# Substitutions in a minibinder against a DsbD domain-containing protein

Target sequence: MRSYFLLLLVTIGFSTLQAQDKAVNWTANARKIDNKTYEVRIVAEIGNNWHLYSQNAGPDMPAPTVISFNRNPLVLVNGKPKEVGKLITKKEAALDAVVNYYEQRVEFVQVVKLKGKVKTNFTGKVEYTVCNNTRCLPPADYDFTVNIGG

Starting binder sequence: MKETLDAVDEALEKMSNEELEEVVEAAQDLFAELLGSGDPRVLRILQYTAIAGNRVLYERAKQ

Computed backbone of the complex, before any changes:
Amino acid sequence: MRSYFLLLLVTIGFSTLQAQDKAVNWTANARKIDNKTYEVRIVAEIGNNWHLYSQNAGPDMPAPTVISFNRNPLVLVNGKPKEVGKLITKKEAALDAVVNYYEQRVEFVQVVKLKGKVKTNFTGKVEYTVCNNTRCLPPADYDFTVNIGG
Amino acid sequence: MKETLDAVDEALEKMSNEELEEVVEAAQDLFAELLGSGDPRVLRILQYTAIAGNRVLYERAKQ
């Protein structure tokens, strides 16, 4: 009797630990905002006590968020993603240093245009670093795919 | 401070992966120990070293 109960608990616990350990959870979606114009929204949900650096993280900050888009000849990309969230700016006056980052949630919003009346995907990568008060995790990638058109 | 951070970058690029892992771990451990009481310049250098060292490891692994 007692052995069955222990085996069952170990199996269930093992399956769920990975989802709870993430310092950030990424999603991406797209919506049509005009004829041939789409808004791509890349969303970071940031775990408690973690923070994610802005694309403009500050001078001499080696871990800005970098968003790159794979070339697609059917899609025109103009400019860089806009950041939507509560930007936190930490100033260290003694060092004349400024660091820009987000907690809890930030969205990276890119407007793109299709060349013609077609269906295609739009793909890219977010290179990012998250830190808590004492440690930073190694850089990581989020690869996204959204569908546009049609 | 810029010159110091540039020198850190140059030194990290010369290290092996094993050396980078040791230096990153040591820098993060010391940052945590000094947090709250350490000199802000030392804290900045330690944090920079840990982040930049991990970035070197990350870029090498993409190969």

The target was a protein-disulfide reductase DsbD domain-containing protein from unclassified Paraflavitalea, possibly a single domain of it. The site comprised loops around target P62 and C136, strand residues including E127 and D141, and a helical L95. The 63-residue binder faced it mainly with helices 2 and 3, while K2 and L5 of helix 1 reached target D60.

All structures and binding effects described here were computational predictions, not measurements. Each mutant was built from and compared with the incumbent, the best design up to that point.

## N to G at position 54 and E to R at position 59

In binder helix 3, N54 rested on target P138, and E59 lay near the like-charged target E127. With these substitutions, the binder was predicted to bind less tightly. R59 formed a salt bridge to target E127, as did binder R55, but G54 only grazed target P139 and binder K62 now lay near target K125. Lost packing and new repulsion may have outweighed the salt bridges in this background.

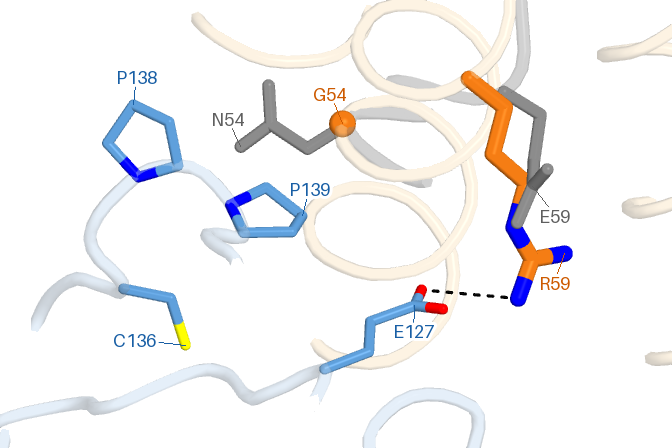
N to G at position 54 and E to R at position 59 near target E127, P138 and P139, with old side chains gray, new ones orange and target residues blue. The close-ups each come from a single predicted structure, whose polar contacts are dashed; some don't hold up in repeat predictions, and the text doesn't count them.

## Y to K at position 58

Y58, in binder helix 3, lay across target E127, P139 and D141 and hydrogen-bonded to D141. When it became lysine, predicted binding went down. K58 formed salt bridges with both acids and retained contact with P139, so charge pairing apparently did not repay the loss of the ring here.

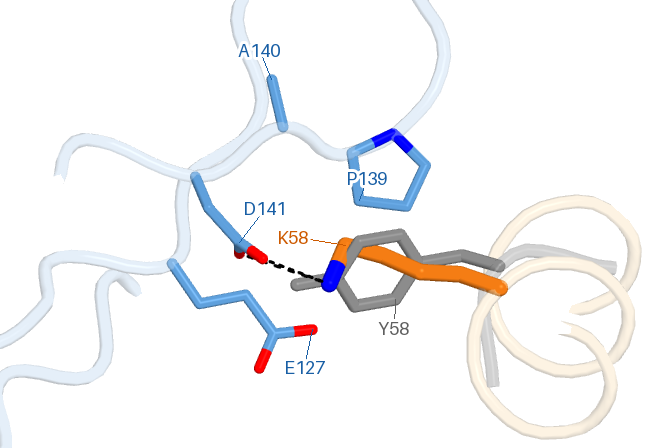
Y to K at position 58, with target E127, P139, A140 and D141.

## F to V at position 31 and N to T at position 54

F31, in binder helix 2, contacted target T134, and N54 contacted target P138. Predicted affinity decreased sharply. V31 still reached T134, but T54 only brushed target P139, and the salt bridge from binder K2 to target D60 disappeared. Both new residues were beta-branched, a shape helices accommodate poorly, although neither effect was isolated.

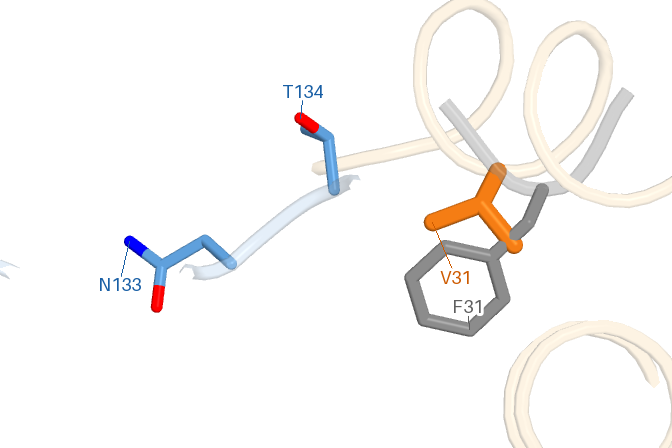
F to V at position 31, with target N133 and T134.

## R to N at position 41 and K to L at position 62

At opposite ends of binder helix 3, R41 leaned on target L95 and K62 formed a salt bridge with target E127. The mutant was predicted to be strongly affinity-reducing. N41 scarcely reached target A94, and L62 had no stable partner. Losing contacts at both ends may have loosened the helix on the target.

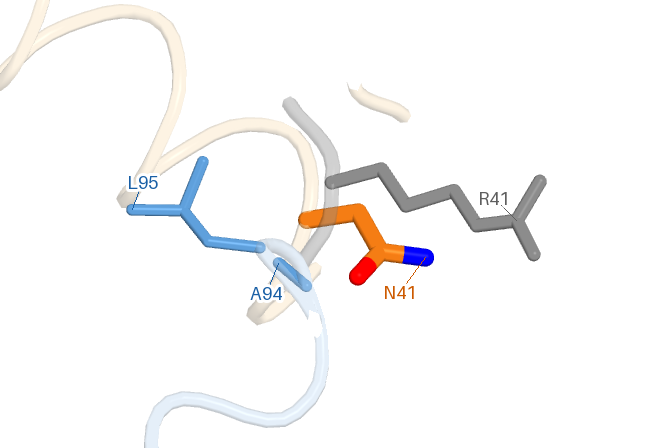
R to N at position 41, with target A94 and L95.

## F to Y at position 31 and R to Q at position 55

Binder F31 rested on target T134, while R55 in helix 3 only skimmed target P62 and P139. With this pair, the binder was predicted to bind more tightly, and it became the incumbent. Y31 kept the T134 contact, and Q55 remained marginal. Elsewhere, binder Y48, I51 and N54 gained contact with target D60, M61 and P139, respectively, although Y58 lost its packing on target D141. Helix 3 may have seated better, but neither substitution could be credited alone.

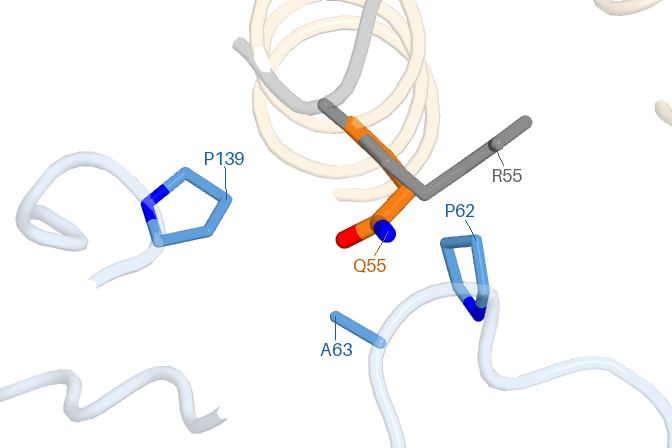
R to Q at position 55, with target P62, A63 and P139.

## Y to R at position 48

Y48, midway along binder helix 3, covered target D60 and P62. With arginine there, predicted binding went down. R48 hardly reached either residue, and binder L5 and R41 lost their contacts with target D60 and L95. A flat ring probably suited this proline-containing surface better than a flexible cation, despite the nearby acid.

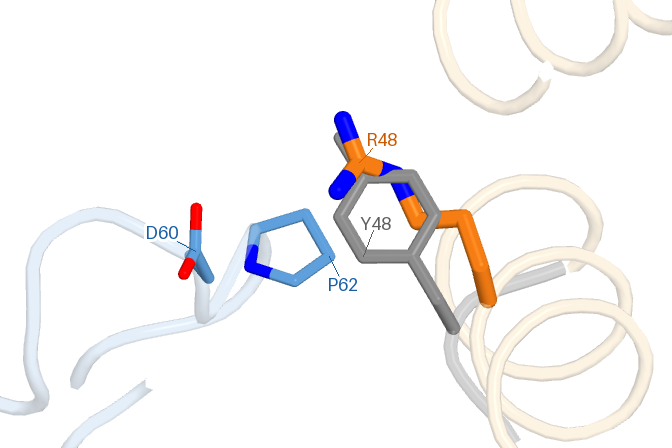
Y to R at position 48, with target D60 and P62.

## R to K at position 44 and Y to N at position 58

In binder helix 3, R44 hydrogen-bonded to the backbone of target D60 and lay against target L95, while Y58 contacted target E127 and P139. Predicted affinity decreased relative to the incumbent. K44 preserved both interactions, whereas N58 retained only P139. The shorter reach at position 58 was a plausible but untested cause.

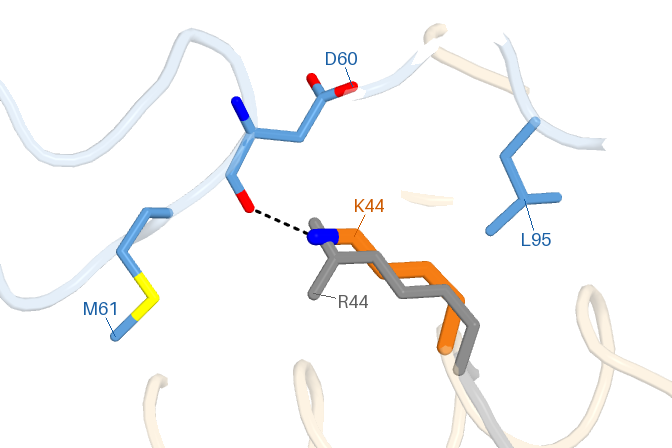
R to K at position 44, with target D60, M61 and L95.

## R to I at position 44 and N to T at position 54

Binder R44 linked the target's D60 backbone and L95, and binder N54 now rested on target P139. The prediction classified this mutant as strongly affinity-reducing. The complex could not be modelled reliably, so no new contacts could be assigned. Threonine at position 54 had now accompanied both this large loss and an earlier one, but had not been tried alone.

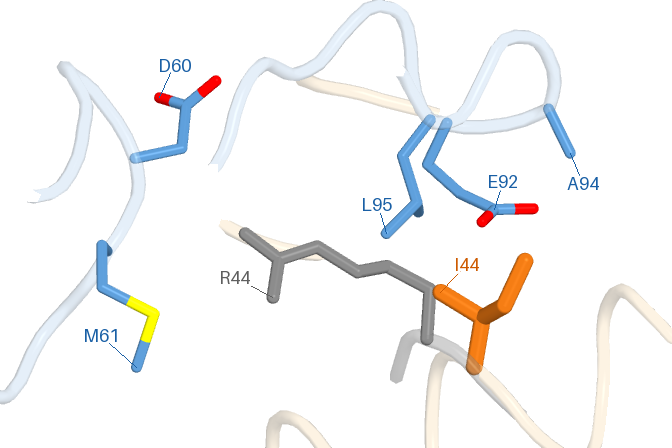
R to I at position 44, with target D60, M61, E92, A94 and L95.

## I to L at position 51

I51, in binder helix 3, sat against target M61, P62 and C136. With leucine, the binder was predicted to bind more tightly, and this mutant became the incumbent. L51 touched the same residues, so the contacts alone did not explain the gain. Leucine may have fitted this nonpolar patch better or stabilized the helix.

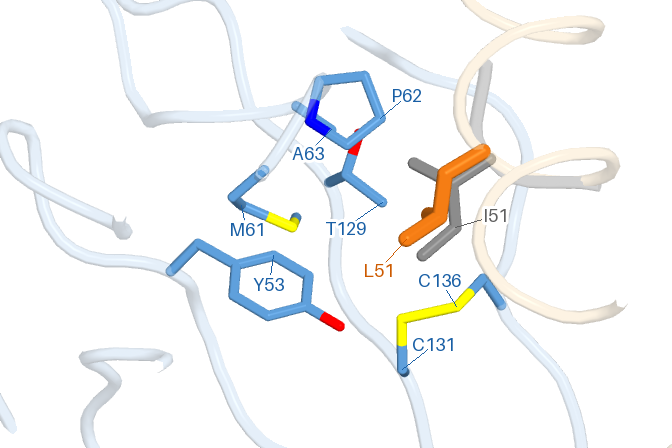
I to L at position 51, with target Y53, M61, P62, A63 and C136.

## L to I at position 35 and Q to K at position 47

L35, in binder helix 2, grazed target N133 and T134, and Q47, in helix 3, grazed target Y53. When both were replaced, predicted binding stayed about level, and the incumbent was retained. I35 remained peripheral, while K47 settled against target C136. That added contact brought no evident benefit, perhaps because cysteine offered lysine no complementary charge.

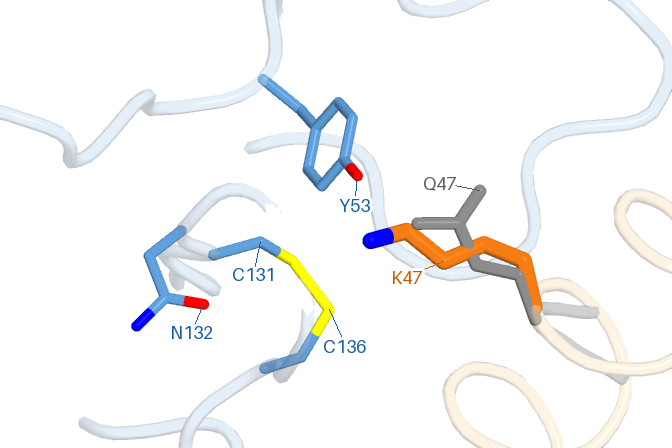
Q to K at position 47, with target Y53, C131, N132 and C136.

## L to I at position 35

Here only binder L35, at the fringe of target N133 and T134, was replaced. Predicted affinity was essentially maintained, and the incumbent stood. I35 made the same faint contacts, suggesting that this edge position hardly distinguished the isomers and that lysine at position 47 had also been roughly neutral.

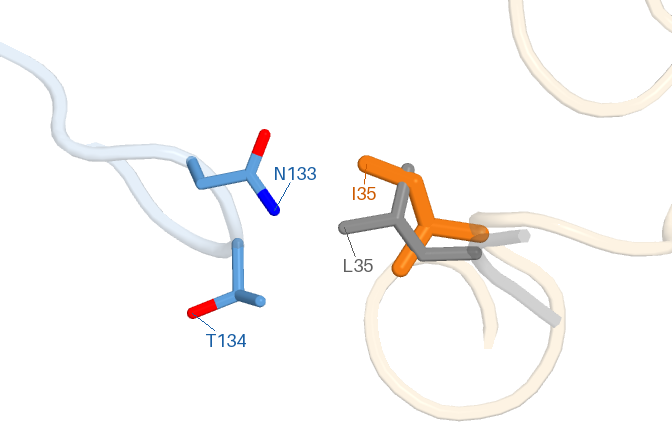
L to I at position 35, with target N133 and T134.

## N to G at position 54 and E to R at position 59, in the Y31, L51, Q55 background

Binder N54 now lay on target P139, and E59 was still near target E127. The mutant was predicted to be affinity-enhancing and became the incumbent. G54 barely met P139 and R59 had no persistent partner, but binder Q55 gained contact with target A63 and Y58 regained its packing on target D141. Relief of repulsion or a closer approach of the helix may have helped. The same pair had been unfavorable in the starting design, so its effect evidently depended on the background.

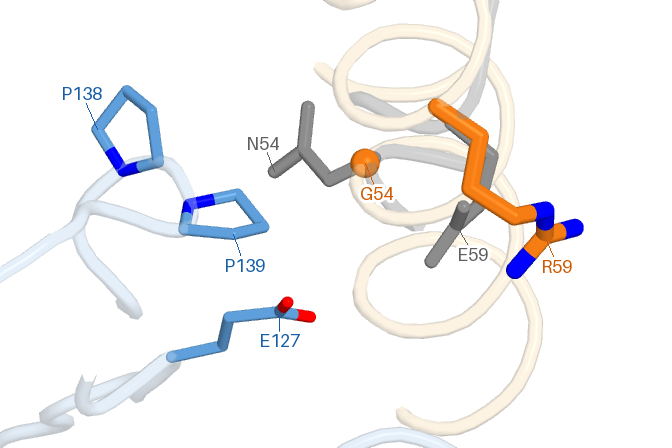
N to G at position 54 and E to R at position 59, with target E127, P138 and P139.

## Q to Y at position 28 and Y to K at position 58

Q28, in binder helix 2, lay against target R135 and hydrogen-bonded to the backbone of target C136. Binder Y58 spanned target E127 and P139 through D141, hydrogen-bonding to D141. With both replaced, the binder was predicted to bind less tightly. K58 formed salt bridges to both acids, while Y28 contacted R135 and C136 without the backbone hydrogen bond, whose loss may have been costly.

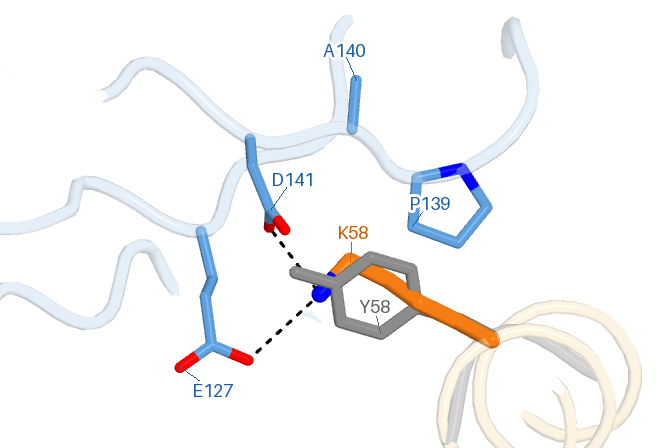
Y to K at position 58, with target E127, P139, A140 and D141.

## P to T at position 40 and L to K at position 51

In binder helix 3, P40 contacted target L95, and L51 contacted target P62, A63 and C136. Following these substitutions, predicted binding fell steeply. T40 largely withdrew from L95, and binder R44 shifted its backbone hydrogen bond from target D60 to L95. K51 hydrogen-bonded to target Y53 but sat among target M61, P62 and C136. Placing a charge in that nonpolar patch was probably expensive, although position 40 may also have contributed.

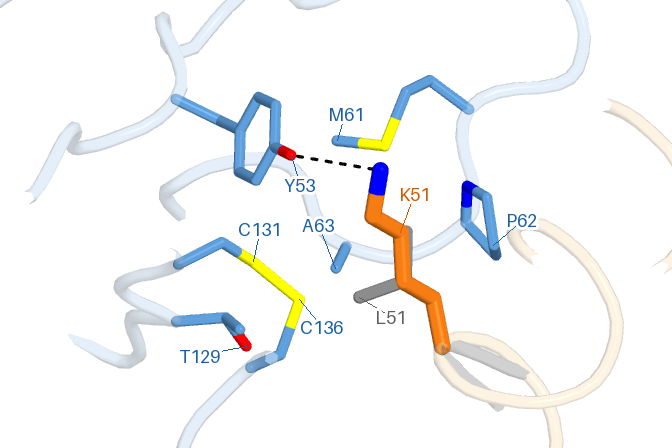
L to K at position 51, with target Y53, M61, P62, A63 and C136.

## L to F at position 5 and Q to M at position 28

L5, in binder helix 1, rested on target D60, while binder Q28 engaged target R135 and the C136 backbone. Predicted affinity decreased markedly, and no dependable binding mode emerged. Methionine could not reproduce the glutamine's hydrogen bond, and phenylalanine may have crowded helix 1, but neither explanation could be checked.

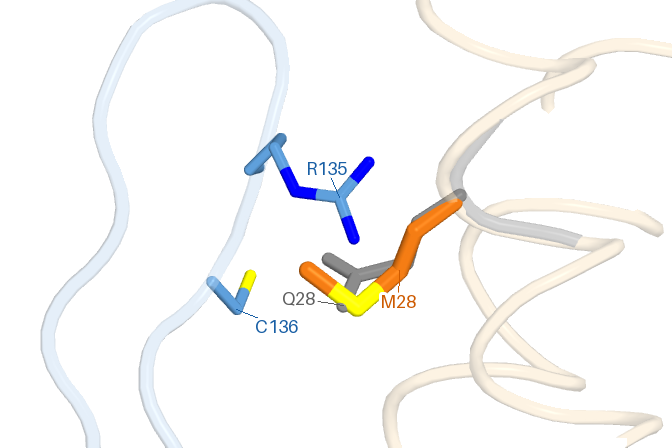
Q to M at position 28, laid onto the incumbent's pose, with target R135 and C136.

## R to Y at position 44 and G to Q at position 54

Binder R44 contacted target L95 and the D60 backbone, and G54 lay just within reach of target P139. The mutant was predicted to be about affinity-neutral and was not carried forward. Y44 kept both interactions and added target A97. Q54 lay on P139 and hydrogen-bonded to the backbone of target C136, while binder Y58 lost target A140. The contacts did not explain why these additions yielded no net gain.

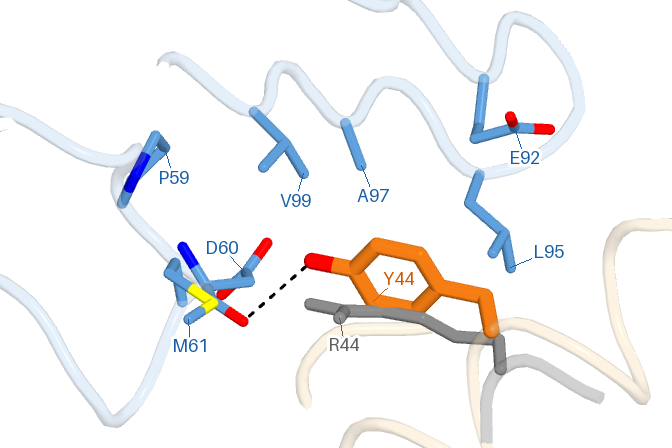
R to Y at position 44, with target D60, M61, L95 and A97.

## Y to M at position 31 and A to V at position 32

Y31 and A32, in binder helix 2, both pressed against target T134. With these substitutions, the binder was predicted to bind less tightly. V32 kept its contact, but M31 scarcely reached T134. Loss of the ring or added bulk at position 32 could have spoiled the fit against this loop.

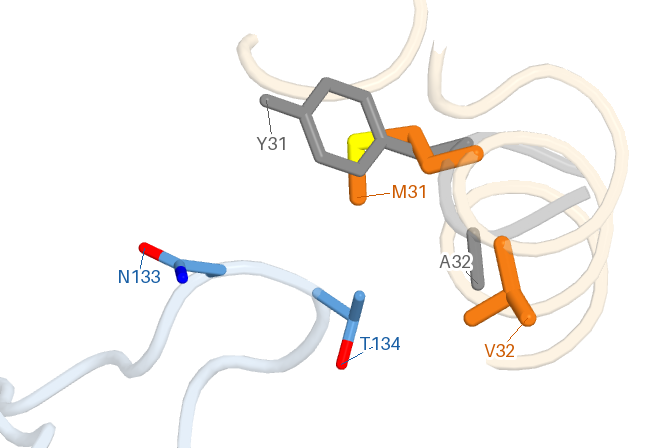
Y to M at position 31 and A to V at position 32, with target N133 and T134.

## Y to K at position 58, in the G54, R59 background

Binder Y58 covered target E127, P139, A140 and D141 and hydrogen-bonded to D141. With lysine as the only change, predicted binding stayed about the same, and the incumbent was kept. K58 paired with both acids and contacted P139 and A140. Reaching A140, which it had not done in the starting background, may have helped it match tyrosine. This result also implicated tyrosine at position 28 in the earlier paired loss.

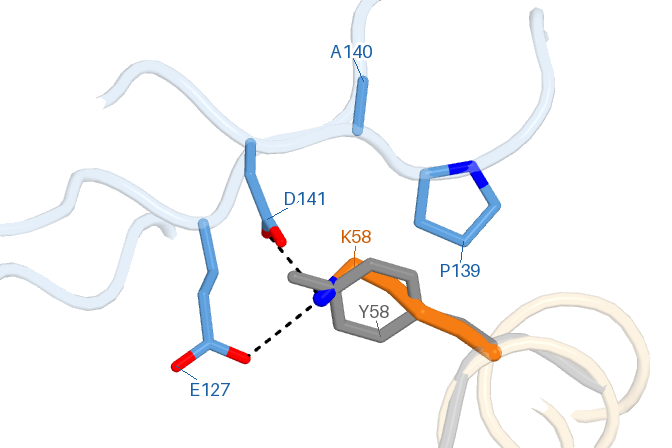
Y to K at position 58, with target E127, P139, A140 and D141.

## R to V at position 44

Binder R44 hydrogen-bonded to the backbone of target D60 and leaned on target L95. Predicted affinity was roughly maintained with valine, and the incumbent was retained. V44 nestled against target E92, A94 and L95, while binder R41 and Y48 lost contact with target L95 and D60, respectively. The hydrogen bond thus appeared dispensable here, perhaps offset by the new packing.

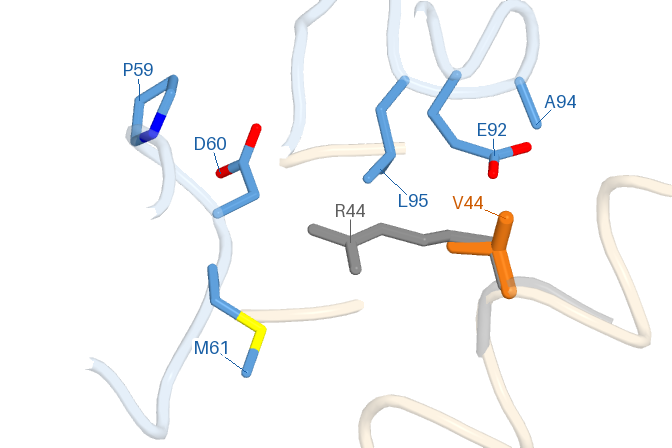
R to V at position 44, with target D60, E92, A94 and L95.

## Final design

The best design carried F to Y at position 31, I to L at position 51, N to G at position 54, R to Q at position 55 and E to R at position 59. It was predicted to bind far better than the starting design, with a confidently modelled interface.

Final binder sequence: MKETLDAVDEALEKMSNEELEEVVEAAQDLYAELLGSGDPRVLRILQYTALAGGQVLYRRAKQ

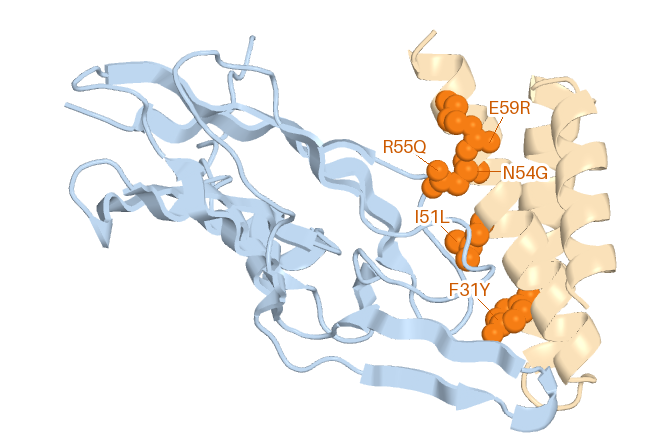
The whole final complex, with the target pale blue, the binder pale orange and side chains differing from the start as orange spheres.

## What the predictions favored

The predictions favored leucine at binder position 51, against the nonpolar target P62, A63 and C136, and tyrosine at position 48, over target D60 and P62. In helix 2, they favored glutamine at position 28 for the target's C136 backbone and, less certainly, an aromatic residue at 31 beside a small one at 32 against target T134. Salt bridges from binder E25 and D29 to target R135, and from K2 to target D60, persisted but were never probed by substitution.

Binder position 58 suited a long side chain able to cover target P139 and reach E127 and D141; tyrosine served throughout, whereas lysine matched it only in the final background. Positions 35, 44 and 47 tolerated the alternatives tried in the later backgrounds. Glycine at 54 with arginine at 59 helped only after other changes.

The predictions disfavored arginine at binder position 48 and, in paired substitutions, lysine at 51, threonine at 54 and simultaneous loss of the contacts at 41 and 62. Added salt bridges or hydrogen bonds did not by themselves ensure tighter predicted binding.